# Substitutions at an antibody interface with a 2Fe-2S ferredoxin-type protein

The starting design was an antibody Fv of 227 residues, modelled against a 2Fe-2S ferredoxin-type domain-containing protein from unclassified Candidatus Gracilibacteria. All structures and binding effects described here were computed, not measured.

Target sequence: MITIKDSNGNILKELPADLNKTLLEQLTEAGIDIPAACYTGVCGACMCEIEKGSDKINKNFTGEEGFPTDETEVMTCIAGITDPDAEIILKNIY

Starting design: VH: EVQLQQSGAELVRPGASVKLSCTASGFTSTKYFMHWVKQRPEQGLEWIGRIRPKSGRTRYAPKFQDKATITADTSSNTAYLQLSSLTSEDTAVYYCTRHDFYGDEIKFYWGQGTTLTVSS VL: DIQMTQTTSSLSASLGDRVTISCRASQDIRINPNWYQQKPDGTVKLLIYYDGYLESGVPSRFSGSGSGTDYSLTISNLEQEDIATYFCQQFSKPPLTFGGGTKLEIK

A model of the two together, with the target as the first chain:
Amino acid sequence: MITIKDSNGNILKELPADLNKTLLEQLTEAGIDIPAACYTGVCGACMCEIEKGSDKINKNFTGEEGFPTDETEVMTCIAGITDPDAEIILKNIY
Amino acid sequence: EVQLQQSGAELVRPGASVKLSCTASGFTSTKYFMHWVKQRPEQGLEWIGRIRPKSGRTRYAPKFQDKATITADTSSNTAYLQLSSLTSEDTAVYYCTRHDFYGDEIKFYWGQGTTLTVSS
Amino acid sequence: DIQMTQTTSSLSASLGDRVTISCRASQDIRINPNWYQQKPDGTVKLLIYYDGYLESGVPSRFSGSGSGTDYSLTISNLEQEDIATYFCQQFSKPPLTFGGGTKLEIK
């Protein structure tokens, strides 16, 4: 289960996890407007905060390394979920 | 509007170290990276590395891994570039850039450059 | 590391001309490189970022295009203020390498 919040902490959407897609793809398909530009983990536009489930996120899902993020941040364009039963809470930084 | 002010020109001897600074003014947020770039007339522009000031995490180009140290102080909106074991190859203009990534606008701001001269 | 090559190091054109500055990557970079303008006084600004987006405040006579390994900056209706050196920079994979630059002069 992925929960995405706006920058104020309000829940925007809850969606089932898909292990075959990036976080960005899943959020975009669910109608959540996450900015993206480079799709390589370099530019930061697709960054979200991780409130829960950071240990269930593969930050190198696409094989792109991008730039290192701290434990509470993820580049959604290159990251994926490792566990279909994970509880993931993301917060939009915009 | 963000403006970047870099520290003044430096004249240093080989073997010394130097620390350059870059201070942002105007609108500030935590949603940015700071980059450092070296420019020599015959070598063009070279990316030195990047810092995420919120976390302090850095990434360097391999050729600068043992030469450069990038740090940041978010309370003063200042990033630093320290260069060690200076040689004549380090004589260059050094730019800082601020890469803001909030909203759907991507902004790159450039400092005015700092001239470093390494001379005996 | 990804090498960015601007084979033309200097270029001369007339006011009102259309010029194209090339940038070639040593491997597929997936998105357009950033393009920067450096004025003779050293001032640098971003013109084009990522997938060819025009930075705000930049005249529409500037455009970026290309795919795979071959990219270009096009400047139409050259003006005196366009005298500068133009650099590409890839943002696909660290280190974030630059092209060698193309100096544009107006005759």

Binder residues carry the prefix H: (heavy chain) or L: (light chain), and target residues have none. Numbering is sequential along each chain and follows no antibody scheme.

The Fv sat mainly on two loop regions. The light chain and CDR-H3 covered the cysteine-rich stretch from A37 to G44, with H:F101 also reaching M47 and I93. A strongly basic CDR-H2 faced the acidic surroundings of F67, where H:R52 paired with E73, H:K54 with E49 and H:R59 with E65. Each design was compared with its parent, the best design up to that point, and only improvements were carried forward.

## 1. H:R52N + L:R30H

With H:R52N + L:R30H, binding was predicted to weaken. In the parent, these arginines formed salt bridges with E73 and E64, respectively. The variant could not be placed reliably on the target. Loss of positive charge opposite an acidic surface was a plausible cause, although the two positions could not be separated.

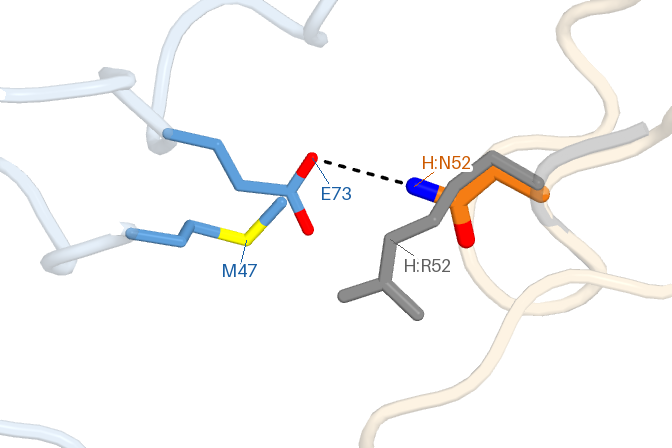
H:R52N near M47 and E73, with the old side chain gray, the new one orange and target residues blue. Throughout, dashed lines are the polar contacts of just the one model drawn; some don't hold up in repeat predictions, and the text doesn't count them.

## 2. L:S92V + L:K93Y

The modelled grip of the L:S92V + L:K93Y variant tightened, and it became the parent. In CDR-L3, the serine had only grazed the target and the lysine had made no lasting contact. L:V92 now formed a backbone hydrogen bond to T40, and L:Y93 packed against the same threonine.

The pose also shifted: H:F33 and H:R52 met F67 as H:W47 left it, and L:R30 bonded to the C38 backbone. Better seating around T40, whose methyl group suits an aromatic neighbour, probably contributed.

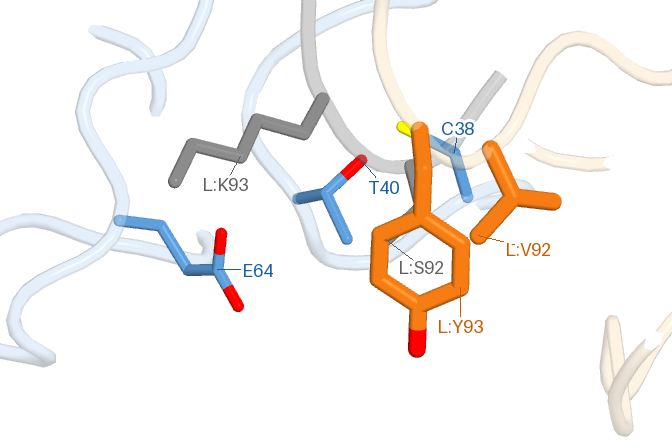
L:S92V + L:K93Y beside C38, T40 and E64.

## 3. H:R52K + H:F101L

For H:R52K + H:F101L, the computed change in binding was a decrease. Lysine kept the salt bridge to E73 and added one to D70, but lacked the arginine's packing against F67. Leucine in CDR-H3 still touched G44 and M47. Charge alone may have been insufficient at H:52, or the smaller leucine may have covered its patch less fully.

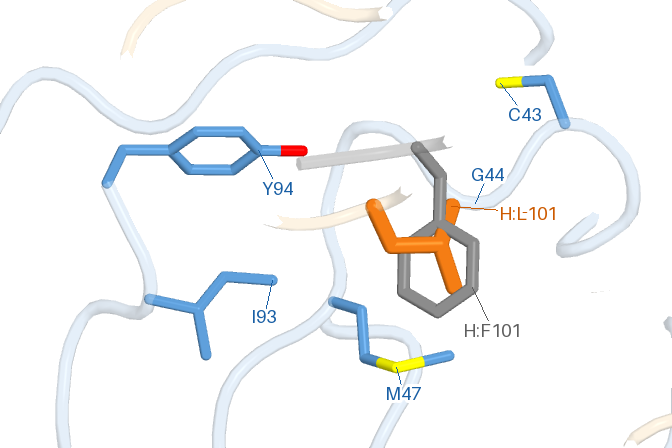
H:F101L among C43, G44, M47, I93 and Y94.

## 4. H:T58P + L:I31L

H:T58P + L:I31L sharply weakened predicted affinity. The CDR-H2 threonine had only brushed F67 and P68, while the CDR-L1 isoleucine had rested on A37 and C38. No dependable pose emerged. Proline restricts the backbone and removes an amide hydrogen, so it may have distorted the segment carrying H:R57 and H:R59, though a cost from leucine was not excluded.

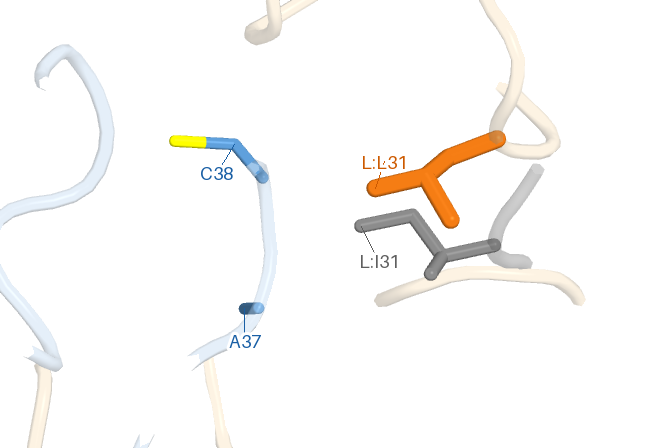
L:I31L next to A37 and C38.

## 5. L:R30N + L:V92L

When L:R30N + L:V92L was applied, the expected hold on the target weakened. L:R30 had bonded to the C38 backbone and L:V92 to T40, but the variant's placement was uncertain. Asparagine may have been too short to replace arginine. Leucine could in principle keep a backbone bond, so any cost there would more likely have come from shape.

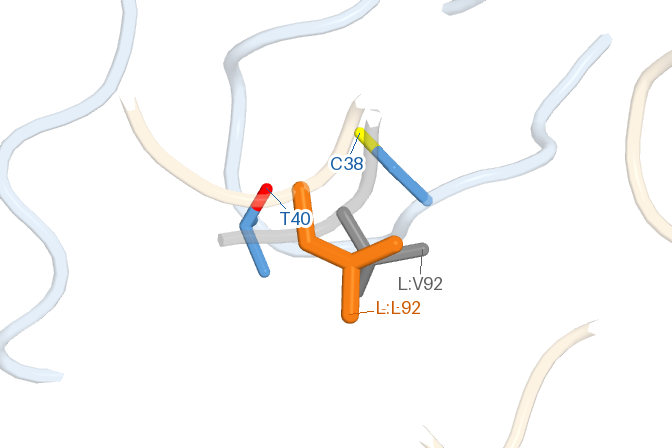
L:V92L beside C38 and T40.

## 6. H:R52N + L:Y50F

The predicted grip of H:R52N + L:Y50F loosened greatly. H:R52 had engaged F67 and E73, while L:Y50 in CDR-L2 had covered A37 and C43 and bonded to the C43 backbone. The variant had no reliable pose. Removing both the arginine's charge and the tyrosine's hydroxyl plausibly disturbed separate parts of the interface at once.

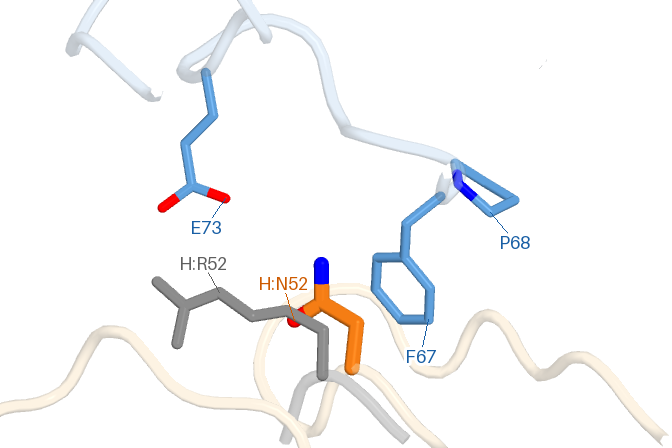
H:R52N, laid onto the parent's pose, with F67, P68 and E73.

## 7. H:R52M + L:I31V

Computed binding fell steeply with H:R52M + L:I31V. The complex could not be modelled with confidence, leaving the fate of the L:31 contacts with A37 and C38 unknown. Methionine approaches arginine in length and might still pack against F67, but it cannot form a salt bridge with E73, which offered a likely explanation.

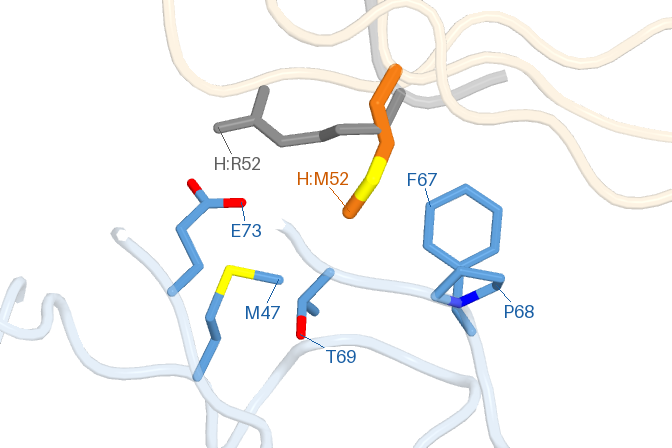
H:R52M, laid onto the parent's pose, with M47, F67, P68, T69 and E73.

## 8. H:K31M + H:H99L

H:K31M + H:H99L left predicted affinity about as it was. In CDR-H1, methionine packed against M47 and I93, where lysine had only skimmed I93. Leucine, like the histidine before it, scarcely reached C43. The added nonpolar contact may have been offset, since L:I31 left A37 and L:Y50 lost its bond to C43.

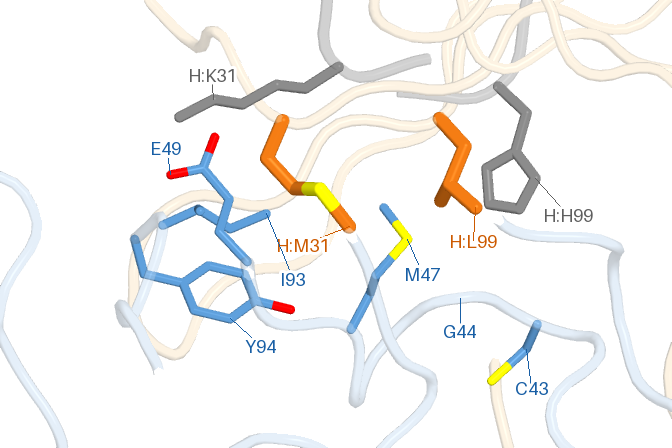
H:K31M + H:H99L with C43, G44, M47, E49, I93 and Y94.

## 9. H:F33I + L:R30L

With H:F33I + L:R30L, binding was expected to weaken severely. The H:F33 ring in CDR-H1 had spanned G44, M47 and F67, linking both target loops, and L:R30 had bonded to the C38 backbone. No trustworthy pose was obtained. Isoleucine probably could not span the same surface, and the leucine side chain could donate no hydrogen bond.

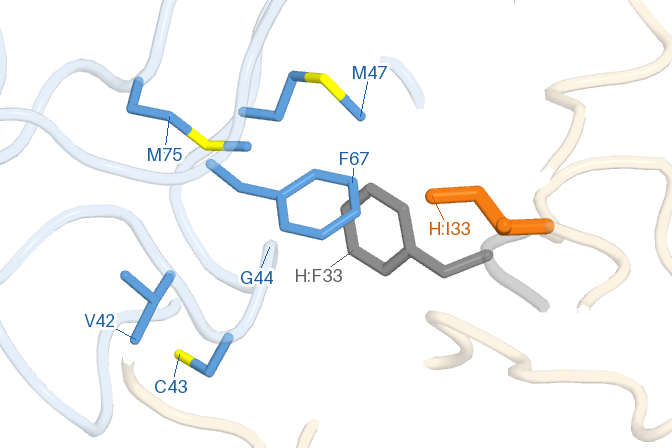
H:F33I among V42, C43, G44, M47, F67 and M75.

## 10. H:R57M + L:V92W

The H:R57M + L:V92W variant had a far looser modelled grip. H:R57 had lain along F67 and P68, and L:V92 had bonded to T40. The new arrangement was unresolved. A bulky indole may have crowded the T40 loop, but its effect could not be distinguished from that of the methionine.

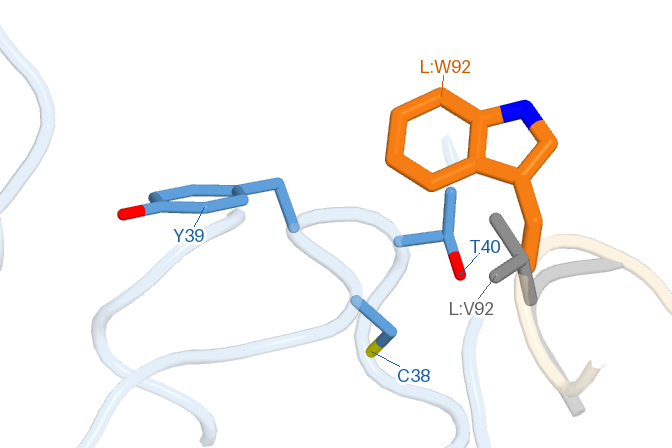
L:V92W near C38, Y39 and T40.

## 11. H:D104W + L:P94L

H:D104W + L:P94L produced a large increase in computed binding and became the parent. The CDR-H3 aspartate had made no persistent contact, whereas tryptophan reached P35. In CDR-L3, leucine kept the proline's contact with V42 and extended to F67.

H:H99 and H:I106 also engaged C43, although H:R59 and L:Y50 lost hydrogen bonds to the target backbone. Aromatic rings pack well against proline, so wider nonpolar coverage probably helped, as may the removal of a negative charge near an acidic target. Neither substitution was tested alone.

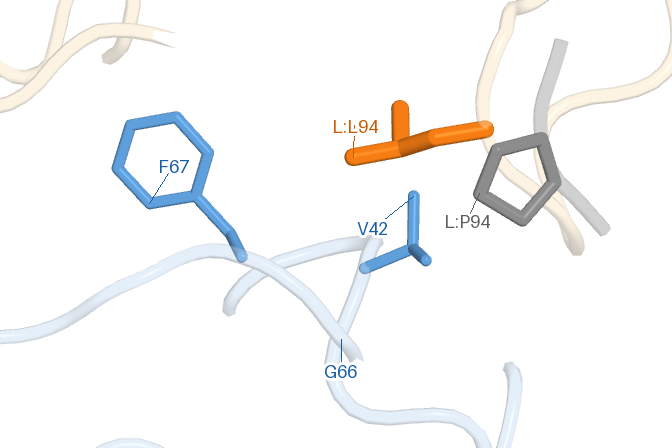
L:P94L beside V42, G66 and F67.

## 12. H:I106F + L:I31Y

H:I106F + L:I31Y left modelled affinity essentially unaltered. Phenylalanine in CDR-H3 touched A45 instead of C43, and tyrosine kept C38 but not A37. Elsewhere, L:R30 gained a salt bridge to E64 while H:K54 lost its pairing with E49. The larger rings appeared to redistribute contacts without improving the fit.

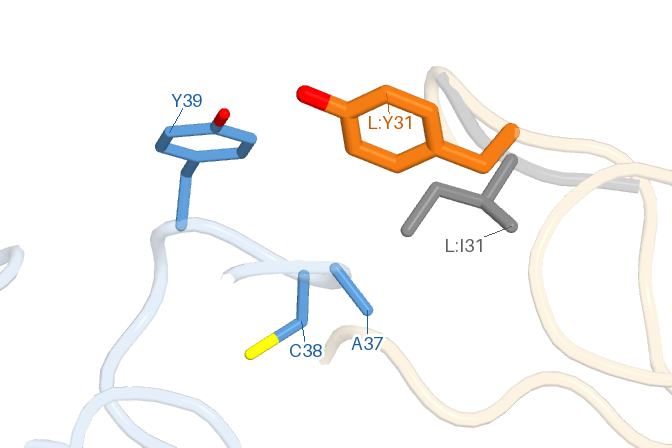
L:I31Y next to A37, C38 and Y39.

## 13. H:S55A + H:Y102M

After H:S55A + H:Y102M, binding was predicted to persist nearly unchanged. Alanine rested against D70 as serine had, and methionine was as marginal to Y94 as tyrosine had been. Neither the serine hydroxyl nor the aromatic ring seemed to contribute much in this parent.

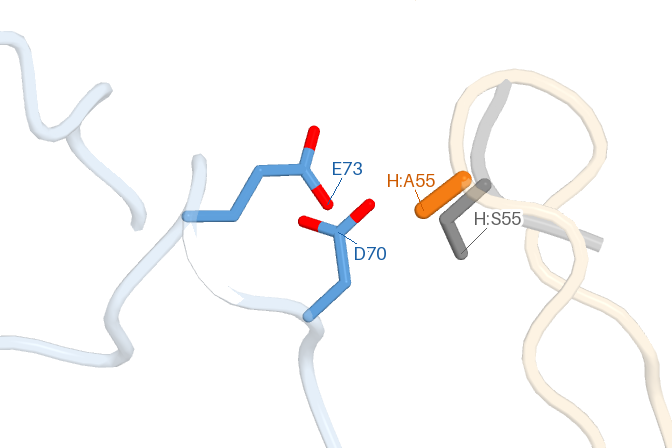
H:S55A near D70 and E73.

## 14. H:H99N + L:L94F

The computed grip of H:H99N + L:L94F neither tightened nor loosened appreciably. Asparagine gave up the histidine's hydrogen bond and packing at C43, while phenylalanine added G66 to the existing V42 and F67 contacts. These changes may have cancelled, or each may have mattered little.

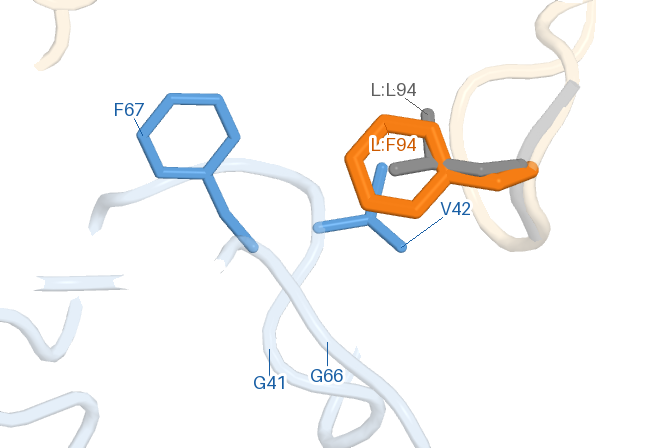
L:L94F with G41, V42, G66 and F67.

## 15. H:R50K + H:R57D

No clear change in predicted binding followed H:R50K + H:R57D. Lysine preserved the bond to the V42 backbone and the contact with F67. Aspartate lost T69 but stayed against F67 and P68. The tolerance of a charge reversal suggested that H:57 served more for packing than for charge, although new salt bridges from H:K31 to E49 and H:K54 to D70 may have compensated.

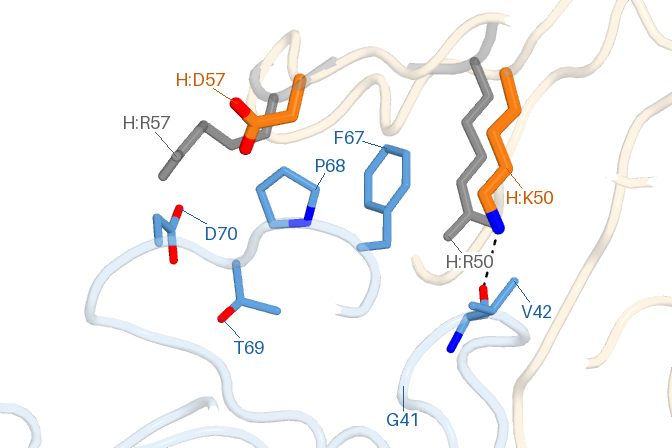
H:R50K + H:R57D with G41, V42 and F67 to D70.

## 16. H:H99V + L:I31V

H:H99V + L:I31V improved predicted affinity and became the parent. Both positions nevertheless lost contact: H:V99 no longer held C43, and L:V31 only grazed A37. The local contacts therefore did not explain the gain. H:K31, however, now packed against M47 and bonded to the backbones of A45 and M47, suggesting that the smaller side chains let the Fv settle differently.

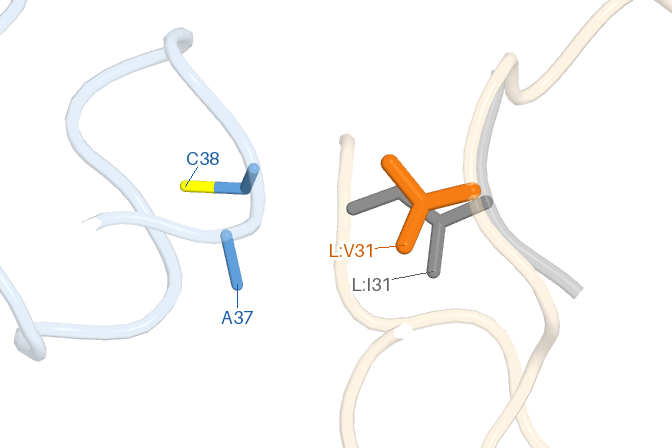
L:I31V beside A37 and C38.

## 17. H:R52S + H:Y102L

When H:R52S + H:Y102L was introduced, modelled binding weakened greatly. Arginine had packed against M47 and F67 while pairing with E73, but serine hardly reached F67 or E73. Leucine lost the contact that H:Y102 made with Y94 in this parent. New light-chain contacts at A37 and C43 apparently could not make up for these losses.

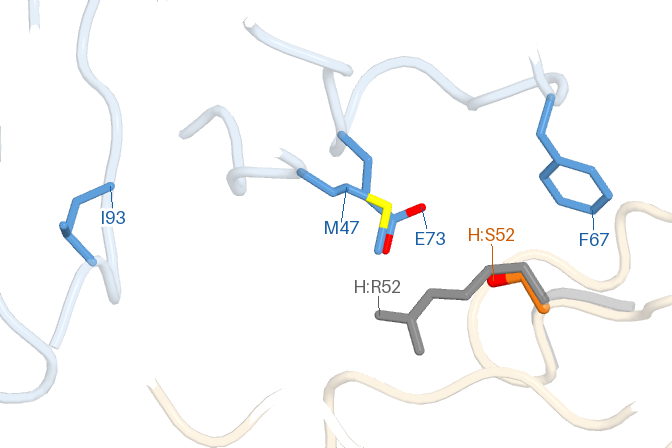
H:R52S with M47, F67, E73 and I93.

## 18. H:R52Y + H:R57A

The expected grip of the H:R52Y + H:R57A variant was much looser. Tyrosine retained F67 but left M47, and it offered E73 a neutral hydrogen bond in place of a salt bridge. Alanine kept P68 while losing T69 and D70, and H:K31 lost its bonds to the target backbone. An aromatic donor seemed a poor replacement for arginine, although truncating H:57 may have shared the cost.

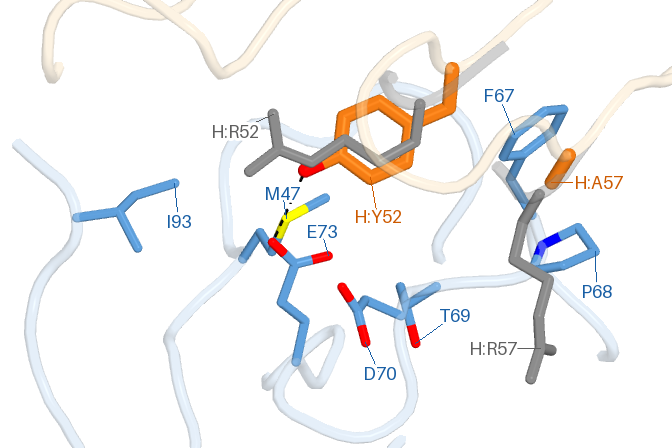
H:R52Y + H:R57A with M47, F67 to D70, E73 and I93.

## The resulting design and the target's preferences

Design 16 was the best overall, with a confidently modelled interface and far better predicted binding than the start. It carried H:H99V + H:D104W + L:I31V + L:S92V + L:K93Y + L:P94L.

Final design: VH: EVQLQQSGAELVRPGASVKLSCTASGFTSTKYFMHWVKQRPEQGLEWIGRIRPKSGRTRYAPKFQDKATITADTSSNTAYLQLSSLTSEDTAVYYCTRVDFYGWEIKFYWGQGTTLTVSS VL: DIQMTQTTSSLSASLGDRVTISCRASQDIRVNPNWYQQKPDGTVKLLIYYDGYLESGVPSRFSGSGSGTDYSLTISNLEQEDIATYFCQQFVYLPLTFGGGTKLEIK

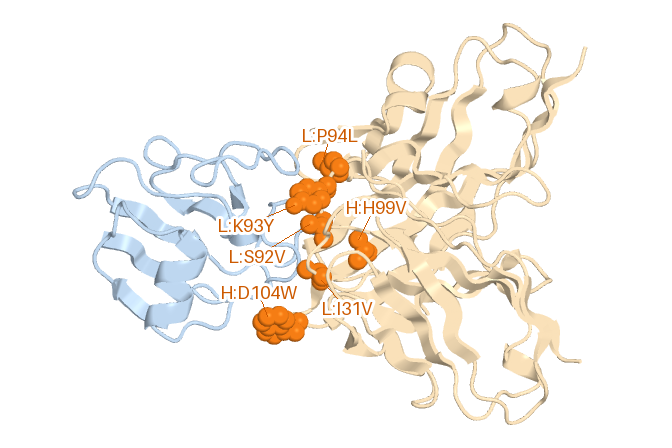
The final complex, with the target pale blue, the binder pale orange and side chains that differ from the start as orange spheres.

On the acidic side of the site, the predictions favored arginine at H:52, which combined a salt bridge to E73 with packing against M47 and F67. Every design that replaced it fared worse, even with lysine, although each carried a second substitution. Around it, the favored interface had an aromatic H:F33 between the loops, basic H:K54 and H:R59 opposite E73 and E65, and the long donors H:K31 and H:R50 reaching the target backbone.

Along the cysteine-rich loop, the predictions favored nonpolar coverage: tryptophan at H:104 against P35, valine and tyrosine at L:92 and L:93 beside T40, and leucine at L:94 on V42. The rings of H:F101, L:Y50 and L:F91 completed this surface. Valines were favored together at H:99 and L:31, whereas extra bulk at H:106 and L:31 brought no benefit.

Besides replacing H:R52, the changes to avoid on this paired evidence were proline at H:58, smaller aliphatic residues at H:33 or H:101, larger residues than valine at L:92, and loss of L:R30 or the L:Y50 hydroxyl.